Q: The target is a protein-tyrosine phosphatase from Microbacteriaceae, or possibly one domain of it.

Target sequence: MTAPTTAALPAARLHNLRPVGGMETAHGARVRDDLVWRSAAPFATREASSAAVAALGVRTIVDLRDAGERERTPRAWAHQDLIVEAIPVFGDRLHTLQFDALEELYGIMIGGHGGALARAFQTIAHNAADGVLFHCTAGKDRTGVLGALVLEVLEVERELILADFALSQQRLGADYLSDLFGDTDAESLPGIAAHRATASPPELLAGALTAIDSEFGGPRSFLLAHGATTSDFEQLRATMLVAEG

Starting minibinder: GYTFKEVDDMYKRVVDIYENGSDLHWKEKLRLLLKAFKVLKEKIDDPKTSKKDKEIYQEQYNELIKIPFRRVLL

Predicted complex (target, then binder):
């Protein structure tokens, strides 16, 4: 089954919505595009947002945001049949972090928050067969690093992983910023701040993955060091990979 | 227009709200931040603003840019 396009869900206002998958692996298999999803935070009513993800077949949400970030959007997930796992990547400490560039934030994420990333990875691996969506606020940085870890375990070539990460740039346009700021004067936001909020250069992820390679011996070793297991990897692969024949 | 003191007070208030916390609703915090950006930009671009004041406003503007990046837009 081919995943529906984001154009079919405009009332849900789920920006940056797409499957994690659909590309070929280094060994000729294909990653399914109908089980694991990523997006920005929902801005519609929680009923509309929850119904939209349920229509995609999603049963589990992995919410990577800090508690303070959840206060700024409608409570996104209150559907009775939807399981929501809050796994704040920054441990509710994002508001205390000091950094001047995204590279520094990615360094903090990899260097200090691998446990949350591994726990989110395990939740995805354990629930993928029943449909999973994971997200942060923009669905770009925390979501992008986690998505990269998923695709690395599935043995997608890194060049394709970087290209997938970069898609967030075009999916976080003016409509996303309008929803994020609501009735406030978003036009007063400096252009450089708006650009940094939506920019998704592949070099940013490449730097983080290079650091993982150097410091941990690779993404699988990084996940193992932080509590994931080889059984989790086997489960994810069994669920997500389709042999090409 | 705004005087130097009024702009400086506006800047300091926004920094305090975001760095030290506030009981304000997040929409009101955001409104104040965006207003500070608008006023600082207008003063920086105003040819009547002295060179000394432009340098201070530019520094304040550059510091405020870190707030949306760290606190709002991630």
């Amino acid at each position: 089954m081919t995943a529906p396009t984001t154009a079919a869900l405009p009332a849900a206002r789920l920006h940056n919505l797409r499957p994690v998958g659909g590309m070929e692996t280094a060994h000729g298999a294909r990653v399914r595009d109908d089980l694991v999803w990523r997006s920005a935070a929902p801005f519609a009513t929680r009923e509309a947002s929850s119904a939209a993800v349920a229509a995609l077949g999603v049963r589990t949400i992995v919410d990577l945001r800090d508690a303070g970030e959840r206060e700024r959007t409608p409570r996104a997930w209150a559907h009775q049949d939807l399981i929501v796992e809050a796994i704040p990547v920054f441990g509710d400490r994002l508001h205390t972090l000091q950094f001047d560039a995204l590279e520094e934030l990615y360094g903090i994420m990899i260097g200090g928050h691998g446990g949350a990333l591994a726990r989110a990875f395990q939740t995805i691996a354990h629930n993928a067969a029943d449909g999973v969506l994971f997200h942060c606020t923009a669905g770009k940085d925390r979501t992008g690093v986690l998505g990269a870890l998923v695709l690395e375990v599935l043995e997608v070539e890194r060049e394709l992983i970087l290209a997938d990460f970069a898609l967030s740039q075009q999916r976080l346009g003016a409509d996303y910023l309008s929803d994020l700021f609501g009735d406030t004067d978003a036009e007063s936001l400096p252009g450089i701040a708006a650009h940094r909020a939506t920019a998704s250069p592949p070099e940013l992820l490449a730097g983080a993955l290079t650091a993982i390679d150097s410091e941990f011996g690779g993404p699988r070793s990084f996940l193992l060091a932080h509590g994931a297991t080889t059984s989790d990897f086997e489960q994810l692969r069994a669920t997500m990979l389709v042999a090409e024949g | 227009g705004y005087t130097f003191k009024e702009v400086d007070d506006m800047y300091k208030r926004v920094v305090d709200i975001y760095e030290n916390g506030s009981d304000l609703h997040w929409k009101e915090k955001l409104r104040l931040l965006l207003k500070a950006f608008k006023v600082l930009k207008e003063k920086i671009d105003d040819p009547k603003t002295s060179k000394k004041d432009k340098e201070i406003y530019q520094e304040q503007y550059n510091e405020l840019i870190k707030i949306p990046f760290r606190r709002v837009l991630l």

How does the starting design sit?

A: Its second helix lays Leu30 and Leu34 against target Phe181, while binder Phe37, Tyr61 and Ile65 gather around target Pro190. The end of its third helix reaches target His95 and Phe99. All structures and outcomes here come from computational prediction, with no binding measurements behind them.

Q: What does K27E+Y61A do?

A: Binder Lys27 grazes target Thr184, and Tyr61 rests on target Pro190. The pair is predicted to weaken binding, and no reliable pose emerges. Losing the aromatic ring may be responsible, but neither change is isolated.

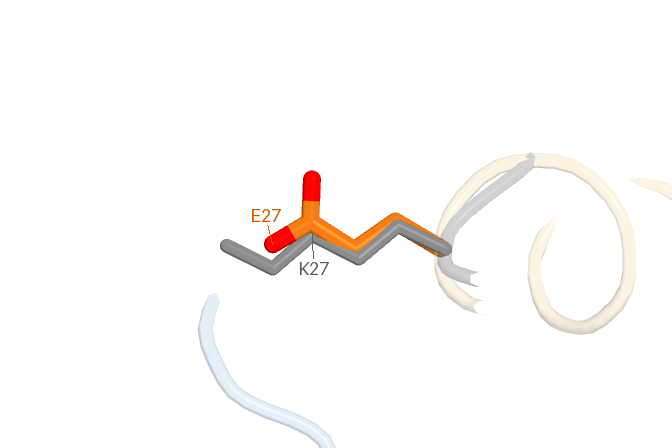
K27E is overlaid on the earlier pose, old side chain gray and new orange, with no target residue (blue in other close-ups) near enough to draw. The close-ups each come from a single predicted structure, whose polar contacts are dashed; the text follows the consensus of the predictions, so the two can differ.

Q: And P68A+R71H?

A: Binder Pro68 touches target Leu189 and Ala193, while Arg71 hydrogen-bonds to target Arg72 and the His95 and Leu97 backbone. This variant is predicted to bind much more tightly and becomes the running best. Ala68 makes no lasting contact, His71 leans on target His95, and binder Arg70 takes over the His95 and Leu97 bonds. Proline disrupts helices, so its removal may steady this segment, though either change could contribute.

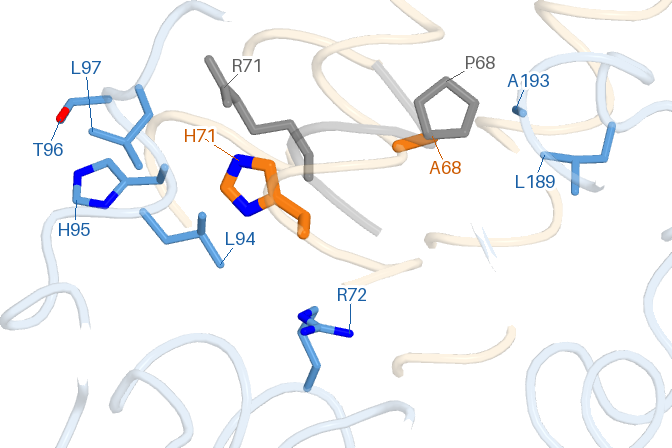
R71H and P68A are shown with target Arg72, His95, Leu189 and Ala193.

Q: How does K38Q+I65M+F69R fare?

A: Binder Lys38 brushes target Asp185 and Ser188, Ile65 meets target Pro190, and Phe69 now lies against target Ala193, Arg196 and Ala197. The changes are predicted to be very damaging, leaving the placement uncertain. An arginine beside target Arg196 may be repelled.

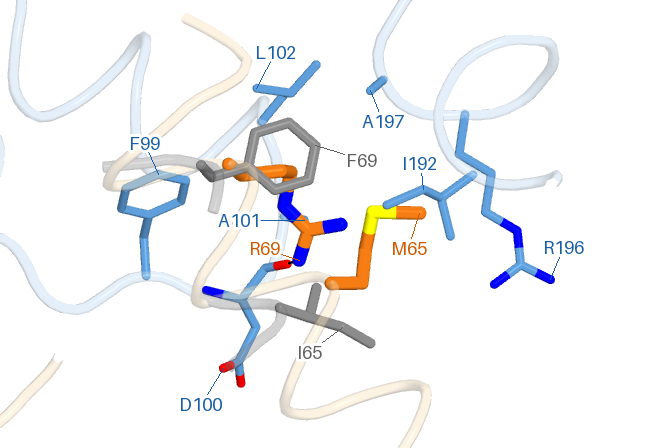
F69R and I65M appear with target Phe99, Ile192 and Arg196.

Q: What about F37V+Y61F+R70G+H71E?

A: Binder Phe37 and Tyr61 touch target Pro190, Arg70 bonds to the target backbone, and His71 contacts target His95. Much weaker binding is predicted, without a dependable pose. Glycine may loosen the helix, and valine offers less packing surface.

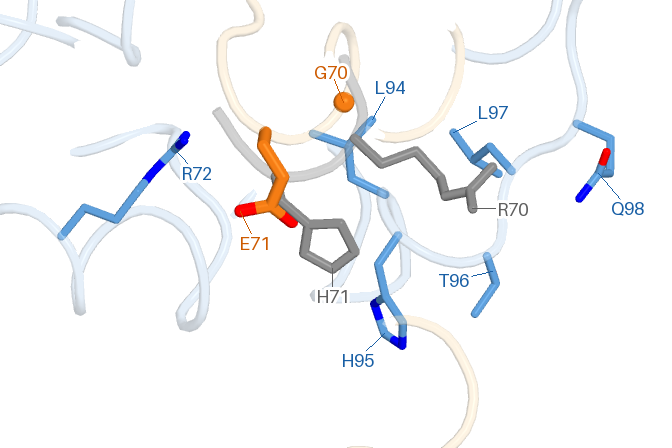
R70G and H71E are drawn with target Arg72, His95 and Leu97.

Q: And L34V+K38L+F69Q+R70V?

A: Binder Leu34 nestles among target Phe181, Thr184, Asp185, Ser188 and Leu189, with Lys38 at the edge. Phe69 and Arg70 contact the target around Arg196 and His95, respectively. This set is predicted to weaken binding sharply. No clear pose results, perhaps because several patches are disturbed together.

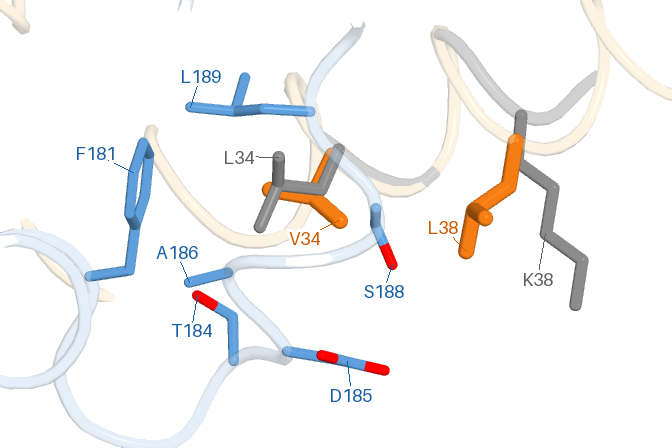
L34V and K38L appear with target Phe181, Asp185 and Leu189.

Q: What happens with K29Q+F69L+H71K+L74I?

A: Binder Lys29 has no steady partner, and Phe69 and His71 sit as before. Leu74 touches target Leu94, Phe99 and Leu105, its backbone bonding to target Arg142. The changes are predicted to be tolerated, with no real gain, so the running best stays. Leu69 meets target Phe99 and Arg196, Lys71 holds target His95, and Ile74 keeps target Leu105 and Arg142 while adding a bond to Thr137. Similar contacts probably stand in for the old ones.

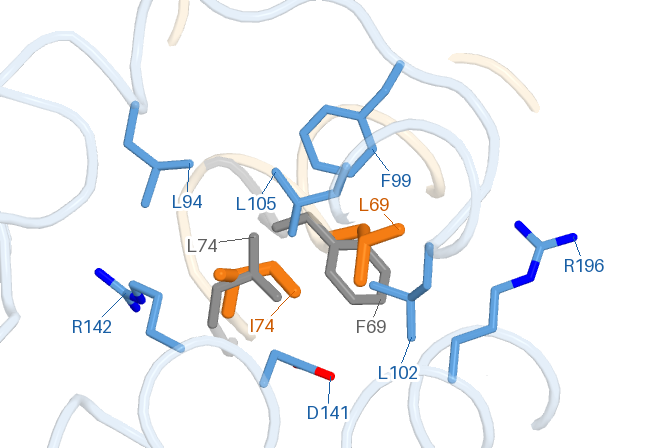
L74I and F69L are shown with target Phe99, Leu105, Arg142 and Arg196.

Q: And F37E+R70Q?

A: Binder Phe37 covers target Pro190, and Arg70 bonds to the backbone of target His95 and Leu97. The variant is predicted to bind more weakly. Gln70 keeps those bonds, but Glu37 shifts to target Ala193 and binder Leu34 loses part of its seat. Putting a charge on a nonpolar patch is the likelier cost.

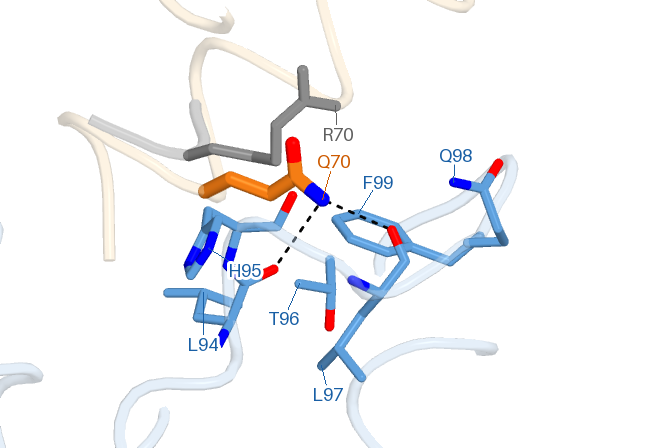
R70Q is drawn with target Leu94, His95, Leu97 and Phe99.

Q: What of W26E+L34W+R70F?

A: Binder Trp26 lies on target Arg72 and Thr73, Leu34 sits beside target Phe181, and Arg70 bonds to the target backbone. The prediction is severely damaging, with no trustworthy pose. Tryptophan may crowd position 34, and phenylalanine cannot supply side-chain hydrogen bonds.

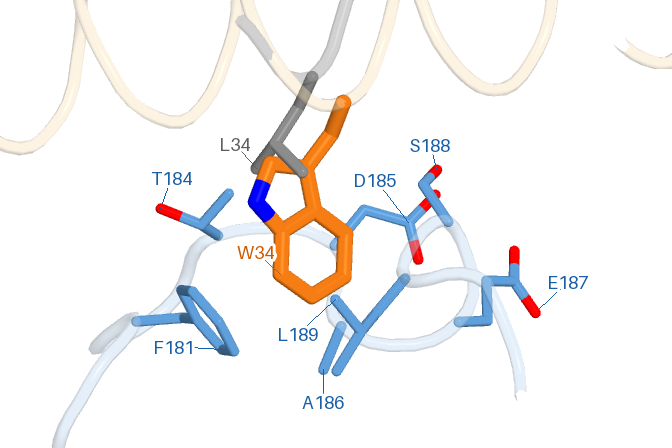
L34W appears with target Phe181, Thr184 and Leu189.

Q: And L34A+K38M+I65S?

A: Binder Leu34 and Lys38 face target Asp185 and Ser188, and Ile65 touches target Pro190. Binding is predicted to weaken greatly, and the arrangement is unresolved. Alanine and serine probably remove too much nonpolar surface.

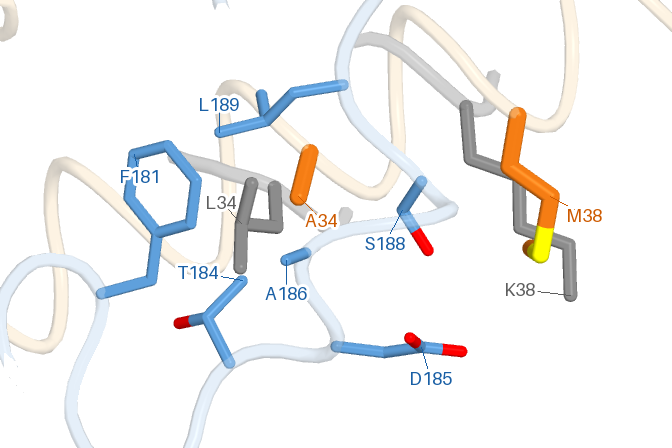
L34A and K38M are shown with target Phe181, Asp185 and Ser188.

Q: How about T3S+Y18F+K66Q+F69L?

A: Binder Thr3 and Tyr18 lack steady target contacts, Lys66 forms a salt bridge with target Asp100, and Phe69 rests near target Arg196. The combination is predicted to be advantageous and becomes the running best. Gln66 bonds to the backbone of target Phe99, Leu69 contacts target Phe99 and Arg196, and Ser3 and Phe18 stay unengaged. A better fit around target Phe99 may explain it, though F69L also appeared in the neutral variant.

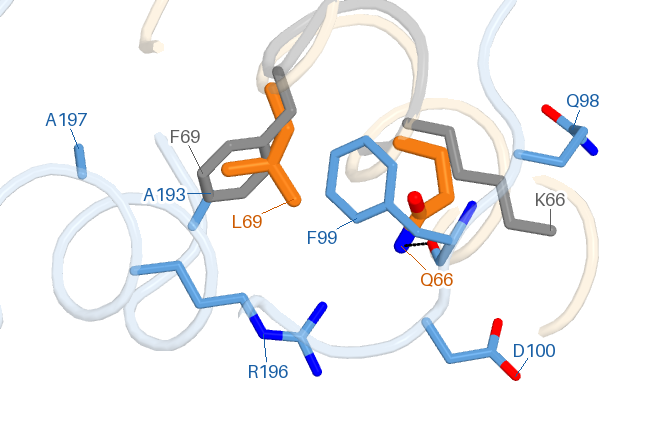
F69L and K66Q are drawn with target Phe99, Asp100 and Arg196.

Q: What does F37Y+L73Q do?

A: Binder Phe37 meets target Pro190, while Leu73 sits among target Phe181, Leu189, Ala193 and Ala197. The pair is predicted to bind far more weakly, with no settled pose. Both changes add polar groups, which these nonpolar surroundings probably accommodate poorly.

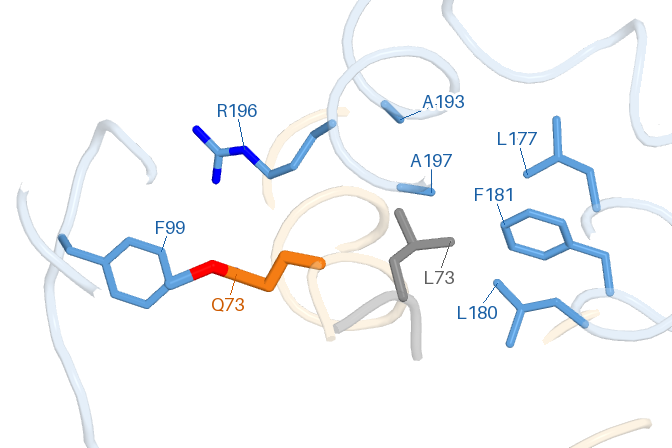
L73Q appears with target Phe181, Ala193 and Ala197.

Q: And R31K+L34F+Y61F?

A: Binder Arg31 skims target Thr184, Leu34 occupies its patch by target Phe181, and Tyr61 touches target Pro190. These changes are predicted to be strongly damaging. The new residues all keep the same partners, so the contacts do not explain the loss.

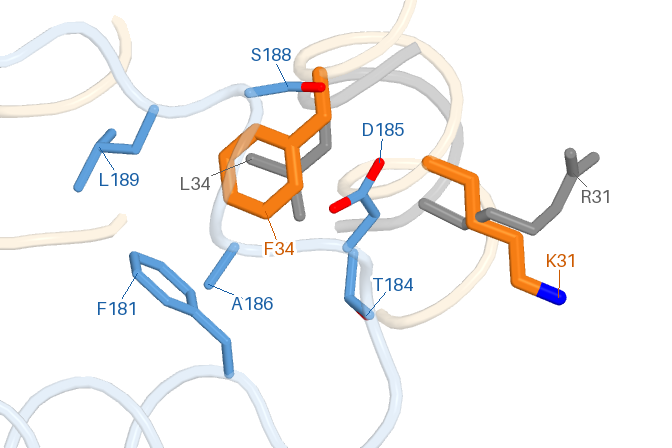
L34F and R31K are shown with target Phe181, Thr184 and Leu189.

Q: What about K29E+R70Q+V72Y?

A: Binder Lys29 is still unpartnered, Arg70 bonds to the backbone of target His95 and Leu97, and Val72 touches target Leu180 and Phe181. This variant is predicted to strengthen binding and becomes the running best. Glu29 forms a salt bridge with target Arg72, which binder Phe18 now also engages. Gln70 preserves the backbone bonds, while Tyr72 meets target Thr73 and bonds to the backbone of target Leu180. The added polar contacts plausibly help, though their shares cannot be separated.

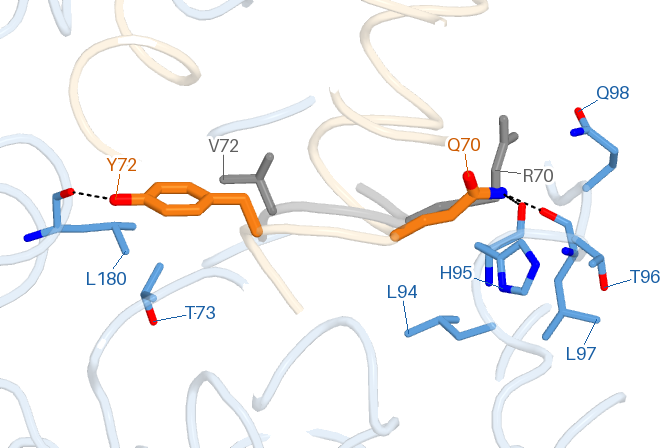
R70Q and V72Y are drawn with target Thr73, His95, Leu97 and Leu180.

Q: And L34E+L73F+L74Q?

A: Binder Leu34 and Leu73 both touch target Leu189. Leu74 contacts target Phe99, its backbone bonding to target Ala138 and Arg142. A large loss of binding is predicted, and no pose is convincing. Glutamate may be repelled by target Asp185, and phenylalanine may be too bulky.

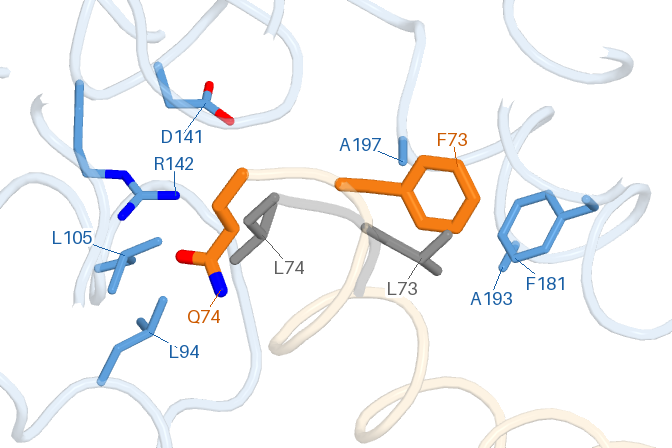
L73F and L74Q appear with target Leu105, Arg142, Phe181 and Ala197.

Q: How does V7I+Q58K+Q66K+Y72F fare?

A: Binder Val7 and Gln58 have no regular target partners, Gln66 lightly brushes the target around Gln98, and Tyr72 bonds to target Leu180. The set is predicted to weaken binding. Lys66 bonds to target Gln98, while Phe72 moves to target Arg72, which loses its hydrogen bond with binder Phe18. The missing tyrosine hydroxyl is a plausible cause.

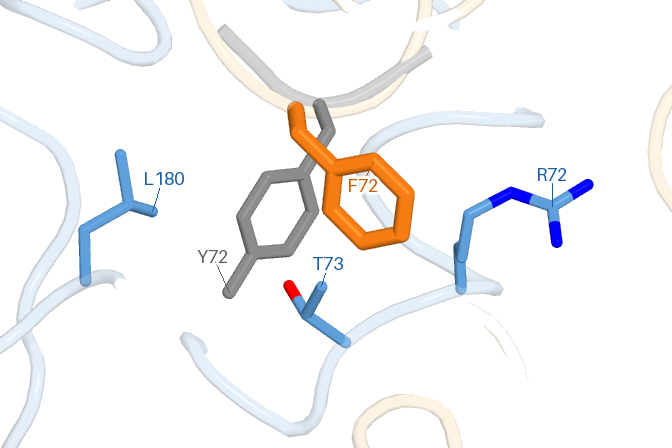
Y72F is shown with target Arg72, Thr73 and Leu180.

Q: And L30V+F37W+Q66W+Q70T?

A: Binder Leu30 touches target Phe181 and Thr184, and Phe37 touches target Leu189 and Pro190. Gln66 is peripheral, and Gln70 bonds to the target backbone. The variant is predicted to bind more weakly. Trp37 keeps the same partners and Trp66 hardly engages, but Thr70 loses the backbone bonds, Val30 leaves target Thr184, and binder Arg31 loses a salt bridge with target Asp183. The shorter side chains may lack the reach.

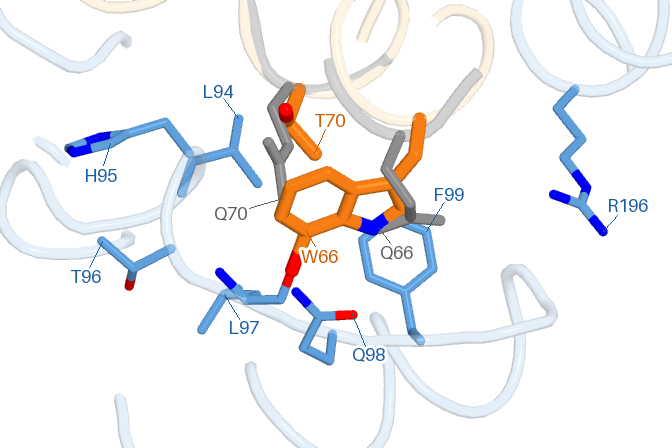
Q70T and Q66W are drawn with target His95, Leu97 and Phe99.

Q: Which design is best overall?

A: The one carrying P68A+R71H, T3S+Y18F+K66Q+F69L and K29E+R70Q+V72Y. It is predicted to bind much more tightly than the start, with a confidently modelled interface.

Final sequence: GYSFKEVDDMYKRVVDIFENGSDLHWKEELRLLLKAFKVLKEKIDDPKTSKKDKEIYQEQYNELIQIALQHYLL

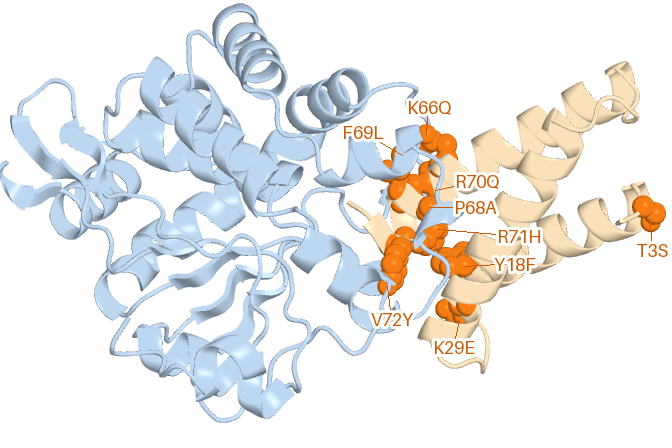
The final complex has the target in pale blue and the binder in pale orange, with side chains that differ from the start as orange spheres.

Q: What does this target want from a binder?

A: The predictions favor a nonpolar center: binder Leu30, Leu34 and Leu73 around target Phe181 and Leu189, and binder Phe37, Tyr61 and Ile65 around target Pro190. In the third helix, they favor Ala68 together with His71, leucine or phenylalanine at 69, and glutamine or arginine at 70 to reach the target backbone. At the rim, they favor Glu29 facing target Arg72 and Tyr72 bonding to target Leu180, while the binder's terminal backbone meets target Arg142.

They disfavor polar replacements in the center, losing the hydrogen bonds at 70, and replacing Leu34, since every variant doing so is predicted to bind far more weakly. Because the changes always come in groups, each single-position preference remains an inference.